Substitutions in an antibody Fv against Simiduia FliS

The antibody covered a mostly helical surface of FliS, a flagellar secretion chaperone from Simiduia. Leucine and isoleucine side chains lay there among polar and acidic residues, with the target's N-terminal loop alongside. All structures and outcomes here were computed, and none was checked by experiment.

Target sequence: MIGRSNINAYTKVKNETSVESADAHRLIELLYDGALERIAQAKGAQTQGRIDIRGAKISHAVNIVMGLRDALDPDQGKDIADNLDALYDYIQRLLLSAHRESSLEKLDEAAGLLTQLSATWKEISPTH

Starting Fv: VH: QVQLVQSGAEVKKPGASVKVSCKAFGYTFISFLIHWVRQAPGQGLEWVGWIFPYNGLTNYAQKFQGRVTMTRDTSISTAYMELSRLRSDDTAVYYCARSDLPRRAFDIWGQGTMVTVSS VL: DIQMTQSPSSVSASVGDRVTIACRASESVDKYLNWYQQRPGKAPQLLIYAASTLQSGVPSRFSGSGSGTDFTLTINSLQPEDFATYYCQQGYELRPTFGGGTKLEIK

Folding the sequences together gives this model.
């Protein structure tokens, strides 16, 4: 069953005219997976010396994390939503700093946080 | 009144583990982070890690990776810190403290739990 | 991790004095700099967050300033209850770190 806290914190993913909690849960999963994939691609680009590709993948990951922030619904738990928003803001700053500094360590930290977030989200009983 | 109340003092031998509890009163437990900060006798403050009780997300200081586990029981508004493979330099007062990520400040502190590790 | 350096490590002062304590970060922490007061045998208490914002209930004789890497705690007109140890802490990273502390003693 969907956990009351996690699903409620992201109810903005669902559209005003229709509500599908399984679709909303799946969308958040895809955002986590997409961000992690882009970080992995940025790491690969860095080992190949492809700074332009690294930047593009990092920018894409930052935009995906913005989607996670935009999906938060403070009406379902303002303090929880504020904490998750601040966590995502930190992850975005890590990604931008990782590009500026060519830091694999900061890419790994960002990926580690997103991995743990994705794992805790997947522990909610999805209907798919 | 908002407060954090910790379990009592512990005396342990090297190689053992200790589990300290931190019970929250007067606020919504799952909505705020719980940090653990220690202070060896006569020394400064050292951050150990945090847990977000909402989802169980944790973040540990590098020094404690592999030896610390932070958990919570939301049904009794209680956070736990377990430190394993204790050694004499783990002797310290262990504080829990509440924070939120927007401020990243520790606004409510528990009274502290003295953990003594001696052979 | 971002290293926090406090100076001085101790200071002697009299009631009524003005005291300034410095905190320097090894890299920018923006405004995520907090100050705590710890009396002997007690838990720390939050004084200032976001470099300059007083926590509710903290007397106005305390003030904070700075951004980036250099920060200052100022105590105007010291009172007897202000003799304690003061810590800075960066919250810029999710792994916060503390300064080494500044012990404020009666002269």
């Amino acid at each position: 069953m969907i956990g009351r806290s996690n699903i409620n914190a992201y109810t903005k993913v669902k559209n005003e005219t229709s509500v599908e909690s399984a679709d909303a849960h799946r969308l958040i999963e895809l955002l986590y997976d997409g961000a992690l994939e882009r970080i992995a691609q940025a790491k690969g680009a860095q080992t190949q010396g492809r700074i332009d590709i690294r930047g593009a993948k990092i920018s894409h990951a930052v935009n995906i994390v913005m989607g996670l922030r935009d999906a938060l619904d403070p009406d379902q738990g303002k303090d929880i939503a504020d904490n998750l928003d601040a966590l995502y803001d930190y992850i975005q700053r890590l990604l931008l700093s990782a590009h500026r500094e060519s830091s694999l360590e900061k890419l790994d930290e960002a990926a580690g946080l997103l991995t743990q977030l994705s794992a805790t989200w997947k522990e909610i009983s999805p209907t798919h | 009144q908002v407060q954090l109340v910790q379990s009592g003092a512990e005396v342990k031998k090297p190689g053992a583990s200790v589990k300290v509890s931190c019970k929250a009163f007067g606020y919504t437990f799952i909505s705020f982070l719980i940090h653990w900060v220690r202070q060896a006798p006569g020394q400064g403050l050292e951050w150990v890690g945090w847990i977000f009780p909402y989802n169980g997300l944790t973040n540990y200081a590098q020094k404690f990776q592999g030896r610390v586990t932070m958990t919570r029981d939301t049904s009794i508004s209680t956070a736990y810190m377990e430190l394993s493979r204790l050694r004499s330099d783990d002797t310290a007062v262990y504080y829990c403290a509440r924070s939120d990520l927007p401020r990243r400040a520790f606004d409510i502190w528990g009274q502290g739990t003295m953990v003594t590790v001696s052979s | 991790d971002i290293q926090m350096t406090q100076s001085p490590s101790s200071v002697s002062a009299s009631v009524g004095d003005r005291v300034t304590i410095a905190c320097r970060a090894s890299e920018s922490v923006d405004k995520y700099l907090n100050w705590y007061q710890q009396r002997p045998g007690k838990a720390p208490q939050l004084l200032i967050y976001a470099a300059s914002t007083l926590q509710s209930g903290v007397p106005s004789r305390f003030s904070g300033s700075g951004s980036g890497t250099d920060f200052t705690l100022t105590i105007n007109s010291l009172q007897p209850e202000d003799f304690a140890t003061y810590y800075c802490q960066q919250g810029y990273e999710l792994r916060p770190t503390f300064g080494g502390g500044t012990k404020l003693e009666i002269k």

HC and LC mark the antibody's heavy and light chains, each numbered sequentially. Residues without a chain label belong to FliS.

1. HC R104S removed a CDR-H3 arginine that sat near the similarly charged Arg93. The variant ranked lower than the starting design. Serine made no lasting contact with FliS, and the contacts did not explain why relieving an apparent repulsion was unfavorable.

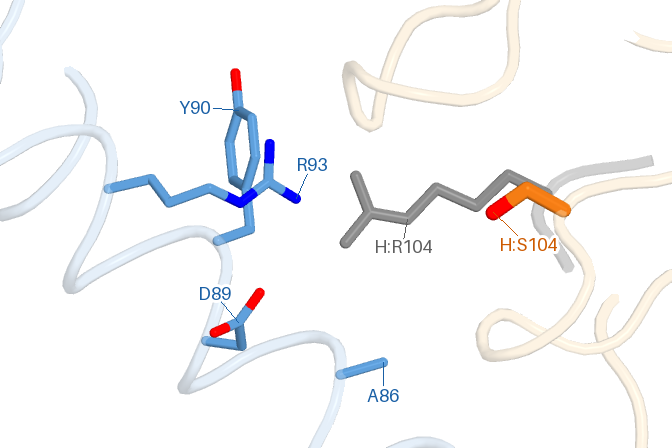
HC R104S near Tyr90 and Arg93, with the old side chain gray, the new one orange and target residues blue. Each close-up shows one of several predicted models, with close polar atoms joined by dashes; the text goes by what most predictions agree on, which may be fewer bonds.

2. HC D100N/L101Q/P102M changed three consecutive CDR-H3 residues. The aspartate grazed Asn83, and the proline rested against Asp82, Asn83 and Ala86. The leucine contacted Asn83 and Leu87 and made a backbone hydrogen bond to Asn83. Predicted affinity was far lower, and the antibody could not be placed reliably. Losing both a nonpolar contact and proline's rigidity may have unsettled the loop.

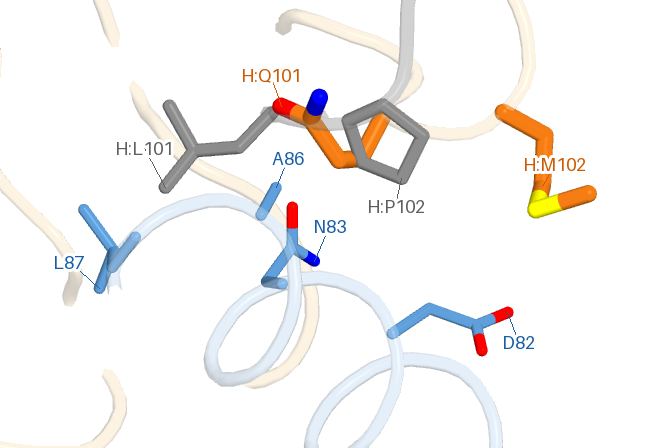
HC L101Q/P102M with Asp82, Asn83, Ala86 and Leu87.

3. HC L57N/L101K with LC E93M replaced a CDR-H2 leucine lying against Gln116 and Leu117, the leucine on Asn83 and Leu87, and a CDR-L3 glutamate that brushed Tyr90. The predicted effect was strongly negative. No dependable binding mode emerged, perhaps because polar and charged side chains were poor partners for the target's leucines.

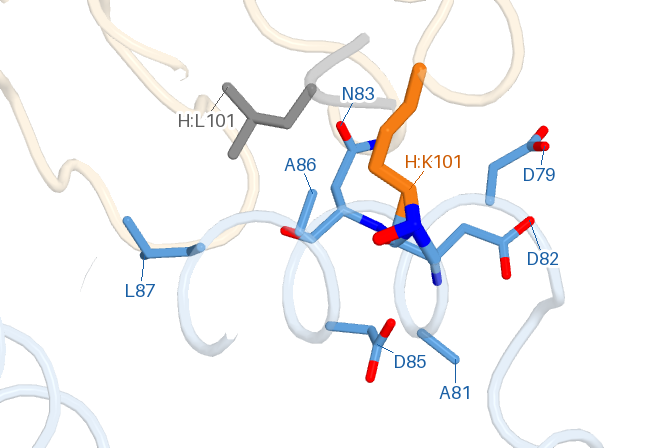
HC L101K with Asp82, Asn83, Ala86 and Leu87.

4. HC T58G/L101Y with LC L94T altered a CDR-H2 threonine whose backbone hydrogen-bonded to Gln116, the leucine on Asn83 and Leu87, and a CDR-L3 leucine touching Leu87 and Tyr90. This design ranked far lower, and its placement was uncertain. Changing both leucines around Leu87 plausibly spoiled the fit, although glycine could also have loosened CDR-H2.

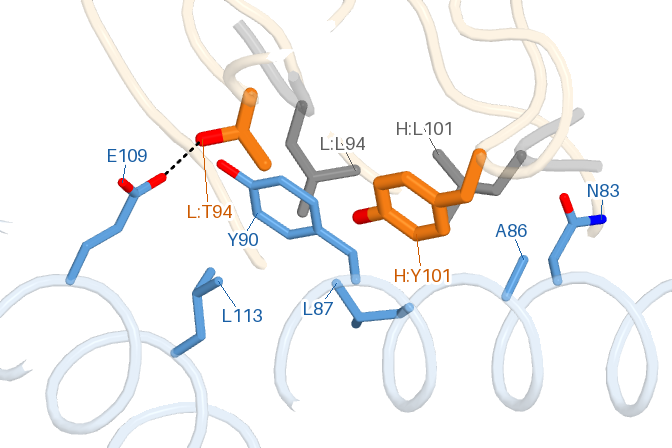
HC L101Y and LC L94T with Asn83, Leu87, Tyr90 and Leu113.

5. HC S31W enlarged a CDR-H1 serine whose backbone hydrogen-bonded to Asn83. This single substitution gave a much lower predicted affinity and left no convincing model of the complex. With the backbone so close to the helix, there was probably too little room for an indole ring.

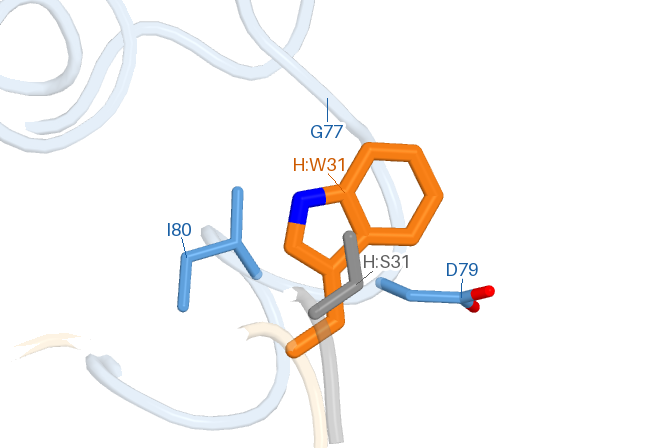
HC S31W with Gly77, Asp79 and Ile80.

6. HC S31A/F52L with LC L94M changed that same serine, a CDR-H2 phenylalanine against Ile80, Asn83 and Leu84, and the leucine on Leu87 and Tyr90. The variant ranked far lower than the starting Fv, still the best design so far. Its orientation on FliS was unresolved. Loss of the broad aromatic contact was one possible cause among the three changes.

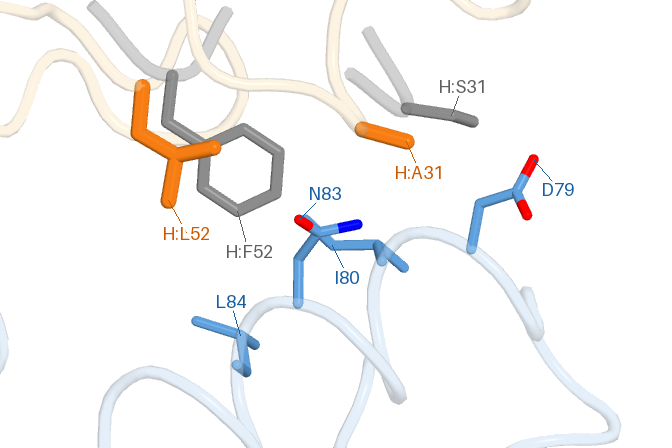
HC S31A/F52L with Asp79, Ile80, Asn83 and Leu84.

7. HC S31A/N55L/P102Y replaced the serine bonded to Asn83, a CDR-H2 asparagine that skimmed Leu84, Leu117 and Thr120, and the proline on Asp82, Asn83 and Ala86. Predicted affinity was higher, and all three substitutions were carried forward. Alanine kept the backbone bond and settled against Asp79 and Ile80, leucine met Thr120 with both packing and a backbone hydrogen bond, and tyrosine lay against Asn83. HC Trp50 reached Leu113, while HC Phe52 lost Ile80 and Asn83. Added nonpolar packing may have helped, but no single substitution could be credited.

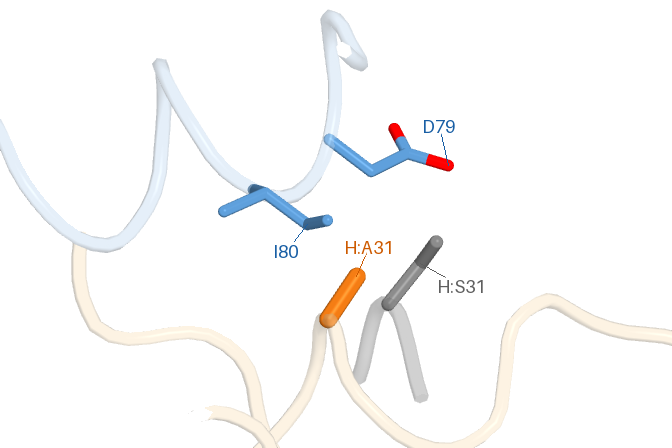
HC S31A with Asp79 and Ile80.

8. HC I30A shortened a CDR-H1 isoleucine that leaned on Ile80. The variant ranked higher and became the best design so far. Alanine hardly reached Ile80, HC Trp50 lost Leu113, and HC Leu55 lost its bond to Thr120. These losses did not explain the gain, though a smaller residue might have let the loop sit more comfortably.

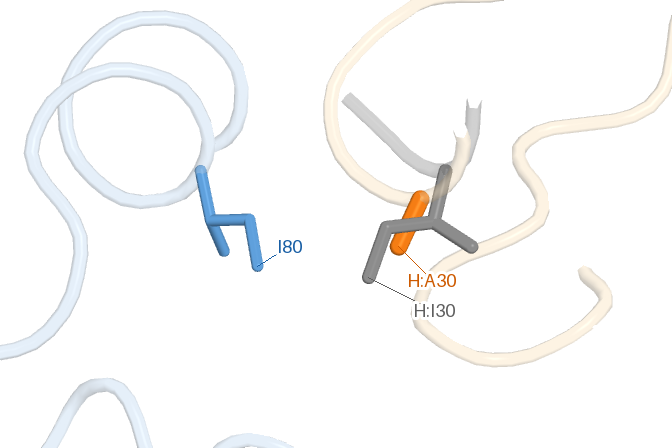
HC I30A beside Ile80.

9. HC G56Q/L57N/L101W changed a CDR-H2 glycine just within reach of Gln116, the leucine on Gln116 and Leu117, and the leucine bonded to and resting on Asn83. The predicted effect was large and negative. Glutamine found no steady partner, asparagine retained only Gln116, and HC Tyr54 lost a hydrogen bond to the Ala9 backbone. Tryptophan kept the Asn83 contacts and added Ala86 and Leu87, but this wider coverage apparently could not offset the losses in CDR-H2, or itself displaced the antibody.

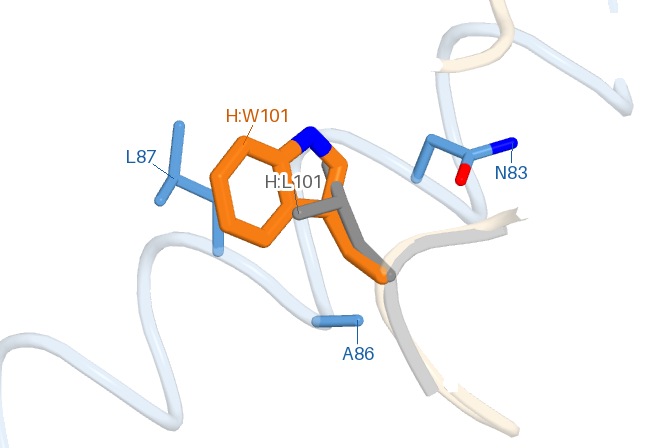
HC L101W with Asn83, Ala86 and Leu87.

10. HC A30I/A31S/L55N restored three starting residues. HC Ala30 had grazed Ile80, HC Ala31 had contacted Asp79, Ile80 and Asn83, and HC Leu55 had lightly touched Leu117, Thr120 and Ile124. Predicted affinity was much lower, with no reliable arrangement of the complex. This variant differed from the start only by HC P102Y, suggesting that the tyrosine alone did not account for the gain in trial 7.

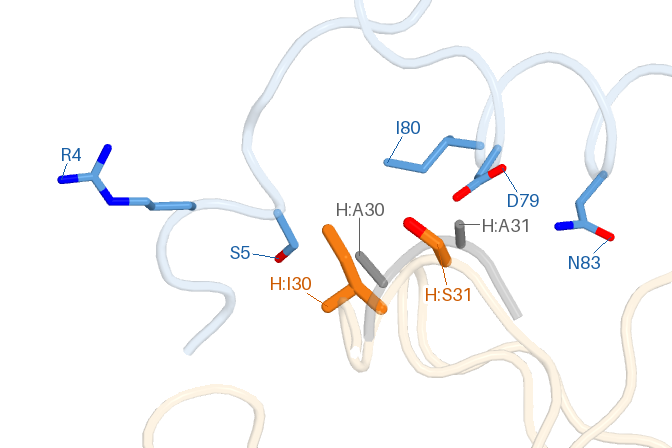
HC A30I/A31S with Ser5, Asp79, Ile80 and Asn83.

11. HC L55K/T58E with LC E93S exchanged the leucine loosely touching Leu117, Thr120 and Ile124, the threonine bonded to Gln116, and the glutamate brushing Tyr90. The ranking was essentially unchanged, and the substitutions were not kept. Lysine lay along Leu117 with a backbone bond to Thr120, glutamate preserved the Gln116 bond, and serine only grazed Tyr90. HC Trp50 regained Leu113 and HC Leu101 regained Leu87, while HC Tyr54 traded Ile7 and Ala9 for a hydrogen bond to Gln76. Gains and losses may have cancelled.

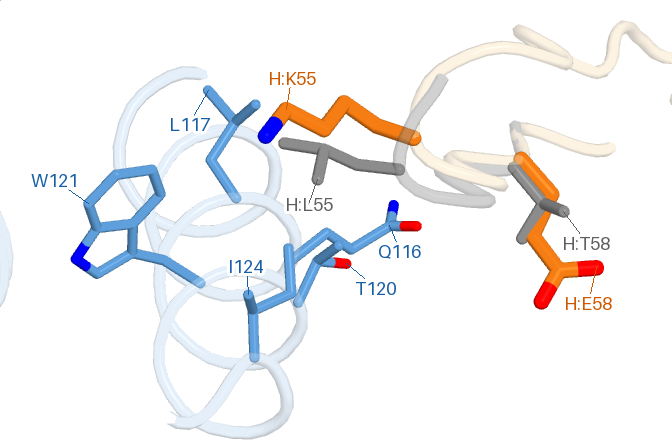
HC L55K/T58E with Gln116, Leu117, Thr120 and Ile124.

12. HC D100N/Y102H with LC L94H replaced the aspartate at the edge of Asn83, the tyrosine against Asn83 and Ala86, and the leucine that met Tyr90 through packing and a backbone hydrogen bond. The design ranked far lower and could not be positioned with confidence. The more polar histidines may have covered the helix less well, or the aspartate may have supported the shape of CDR-H3.

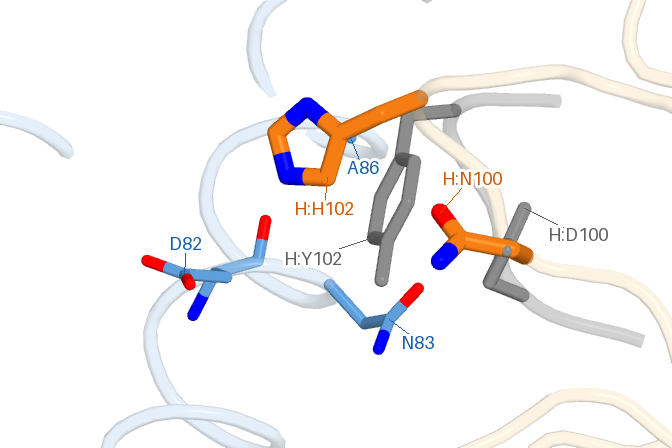
HC D100N/Y102H with Asp82, Asn83 and Ala86.

13. HC L57V/D100R/R104K shortened the leucine on Gln116 and Leu117, reversed the charge of the aspartate grazing Asn83, and swapped an arginine that now brushed Tyr90. A strongly negative predicted effect followed, without a trustworthy structure. Valine's shorter reach or disruption of CDR-H3 by the charge reversal could have been responsible.

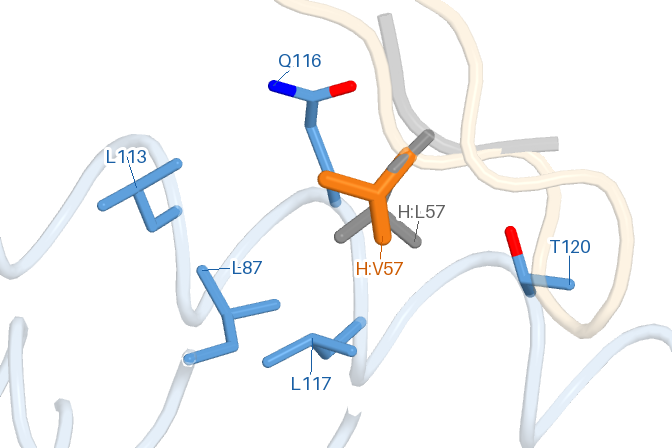
HC L57V with Leu113, Gln116 and Leu117.

14. HC L33G/L57Y with LC E93N changed a CDR-H1 leucine that no longer touched FliS consistently, the leucine on Gln116 and Leu117, and the glutamate skimming Tyr90. The predicted effect was positive, making this the best design so far. Tyrosine covered Leu113 and Gln116, asparagine rested on Tyr90, and glycine had no regular partner. HC Tyr54 gained Thr120 but lost its Ala9 bond. HC Leu55 now lay against Gln116 and took over the backbone bond to it from HC Thr58. The aromatic ring may have seated CDR-H2 better on this helix, although its contribution was not isolated.

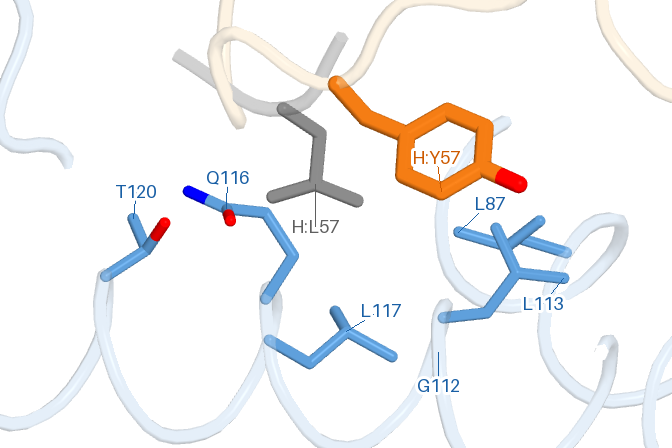
HC L57Y with Leu113, Gln116, Leu117 and Thr120.

15. HC Y57R put arginine in place of the tyrosine covering Leu113 and Gln116. Predicted affinity was far lower, so tyrosine stayed. No well-defined complex was obtained, and a flexible, charged side chain was probably a poor replacement for a ring on this partly nonpolar patch.

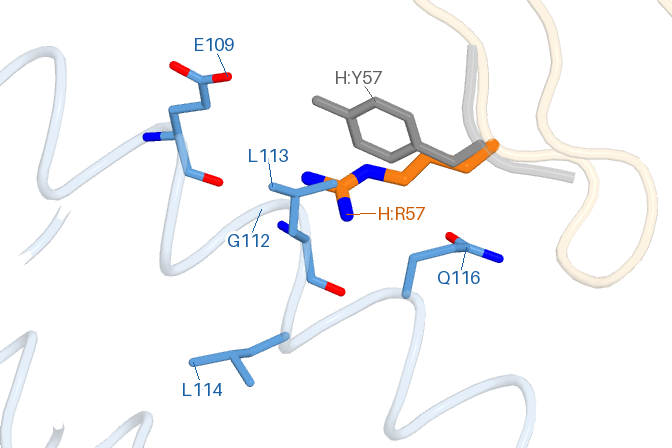
HC Y57R laid onto the earlier design's pose, with Glu109, Leu113 and Gln116.

The best design overall came from trial 14. It carried HC I30A/S31A/L33G/N55L/L57Y/P102Y and LC E93N, ranked far higher than the start, and had a confidently predicted interface.

Final Fv: VH: QVQLVQSGAEVKKPGASVKVSCKAFGYTFAAFGIHWVRQAPGQGLEWVGWIFPYLGYTNYAQKFQGRVTMTRDTSISTAYMELSRLRSDDTAVYYCARSDLYRRAFDIWGQGTMVTVSS VL: DIQMTQSPSSVSASVGDRVTIACRASESVDKYLNWYQQRPGKAPQLLIYAASTLQSGVPSRFSGSGSGTDFTLTINSLQPEDFATYYCQQGYNLRPTFGGGTKLEIK

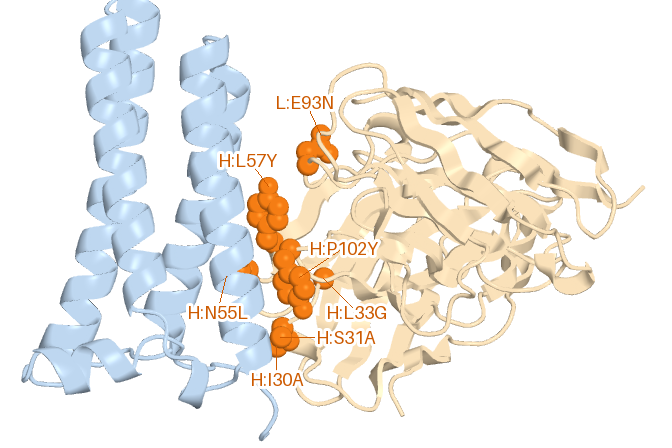
The whole final complex, with FliS pale blue, the antibody pale orange and side chains that differ from the start as orange spheres.

The predictions favored nonpolar and aromatic side chains across the FliS helices, together with backbone hydrogen bonds to Asn83 and Gln116. Near Asp79 and Ile80, they preferred small residues at HC 30 and HC 31, beside HC Phe32. In CDR-H2, HC Phe52 covered Leu84 and Leu87, HC Tyr54 linked Ile7 to the helices, and HC Tyr57 covered Leu113 and Gln116. HC Leu55 lay on Gln116, Leu117 and Thr120, though lysine was tolerated there in one combination. HC Leu101 and HC Tyr102 surrounded Asn83, while LC Asn93 and LC Leu94 met Tyr90.

The clearest things to avoid, each predicted from a single substitution, were tryptophan at HC 31, arginine at HC 57 and, less severely, serine at HC 104. Every variant that replaced HC Asp100, HC Leu101 or LC Leu94 also ranked far lower. The predictions therefore favored keeping those residues, although none was ever changed alone.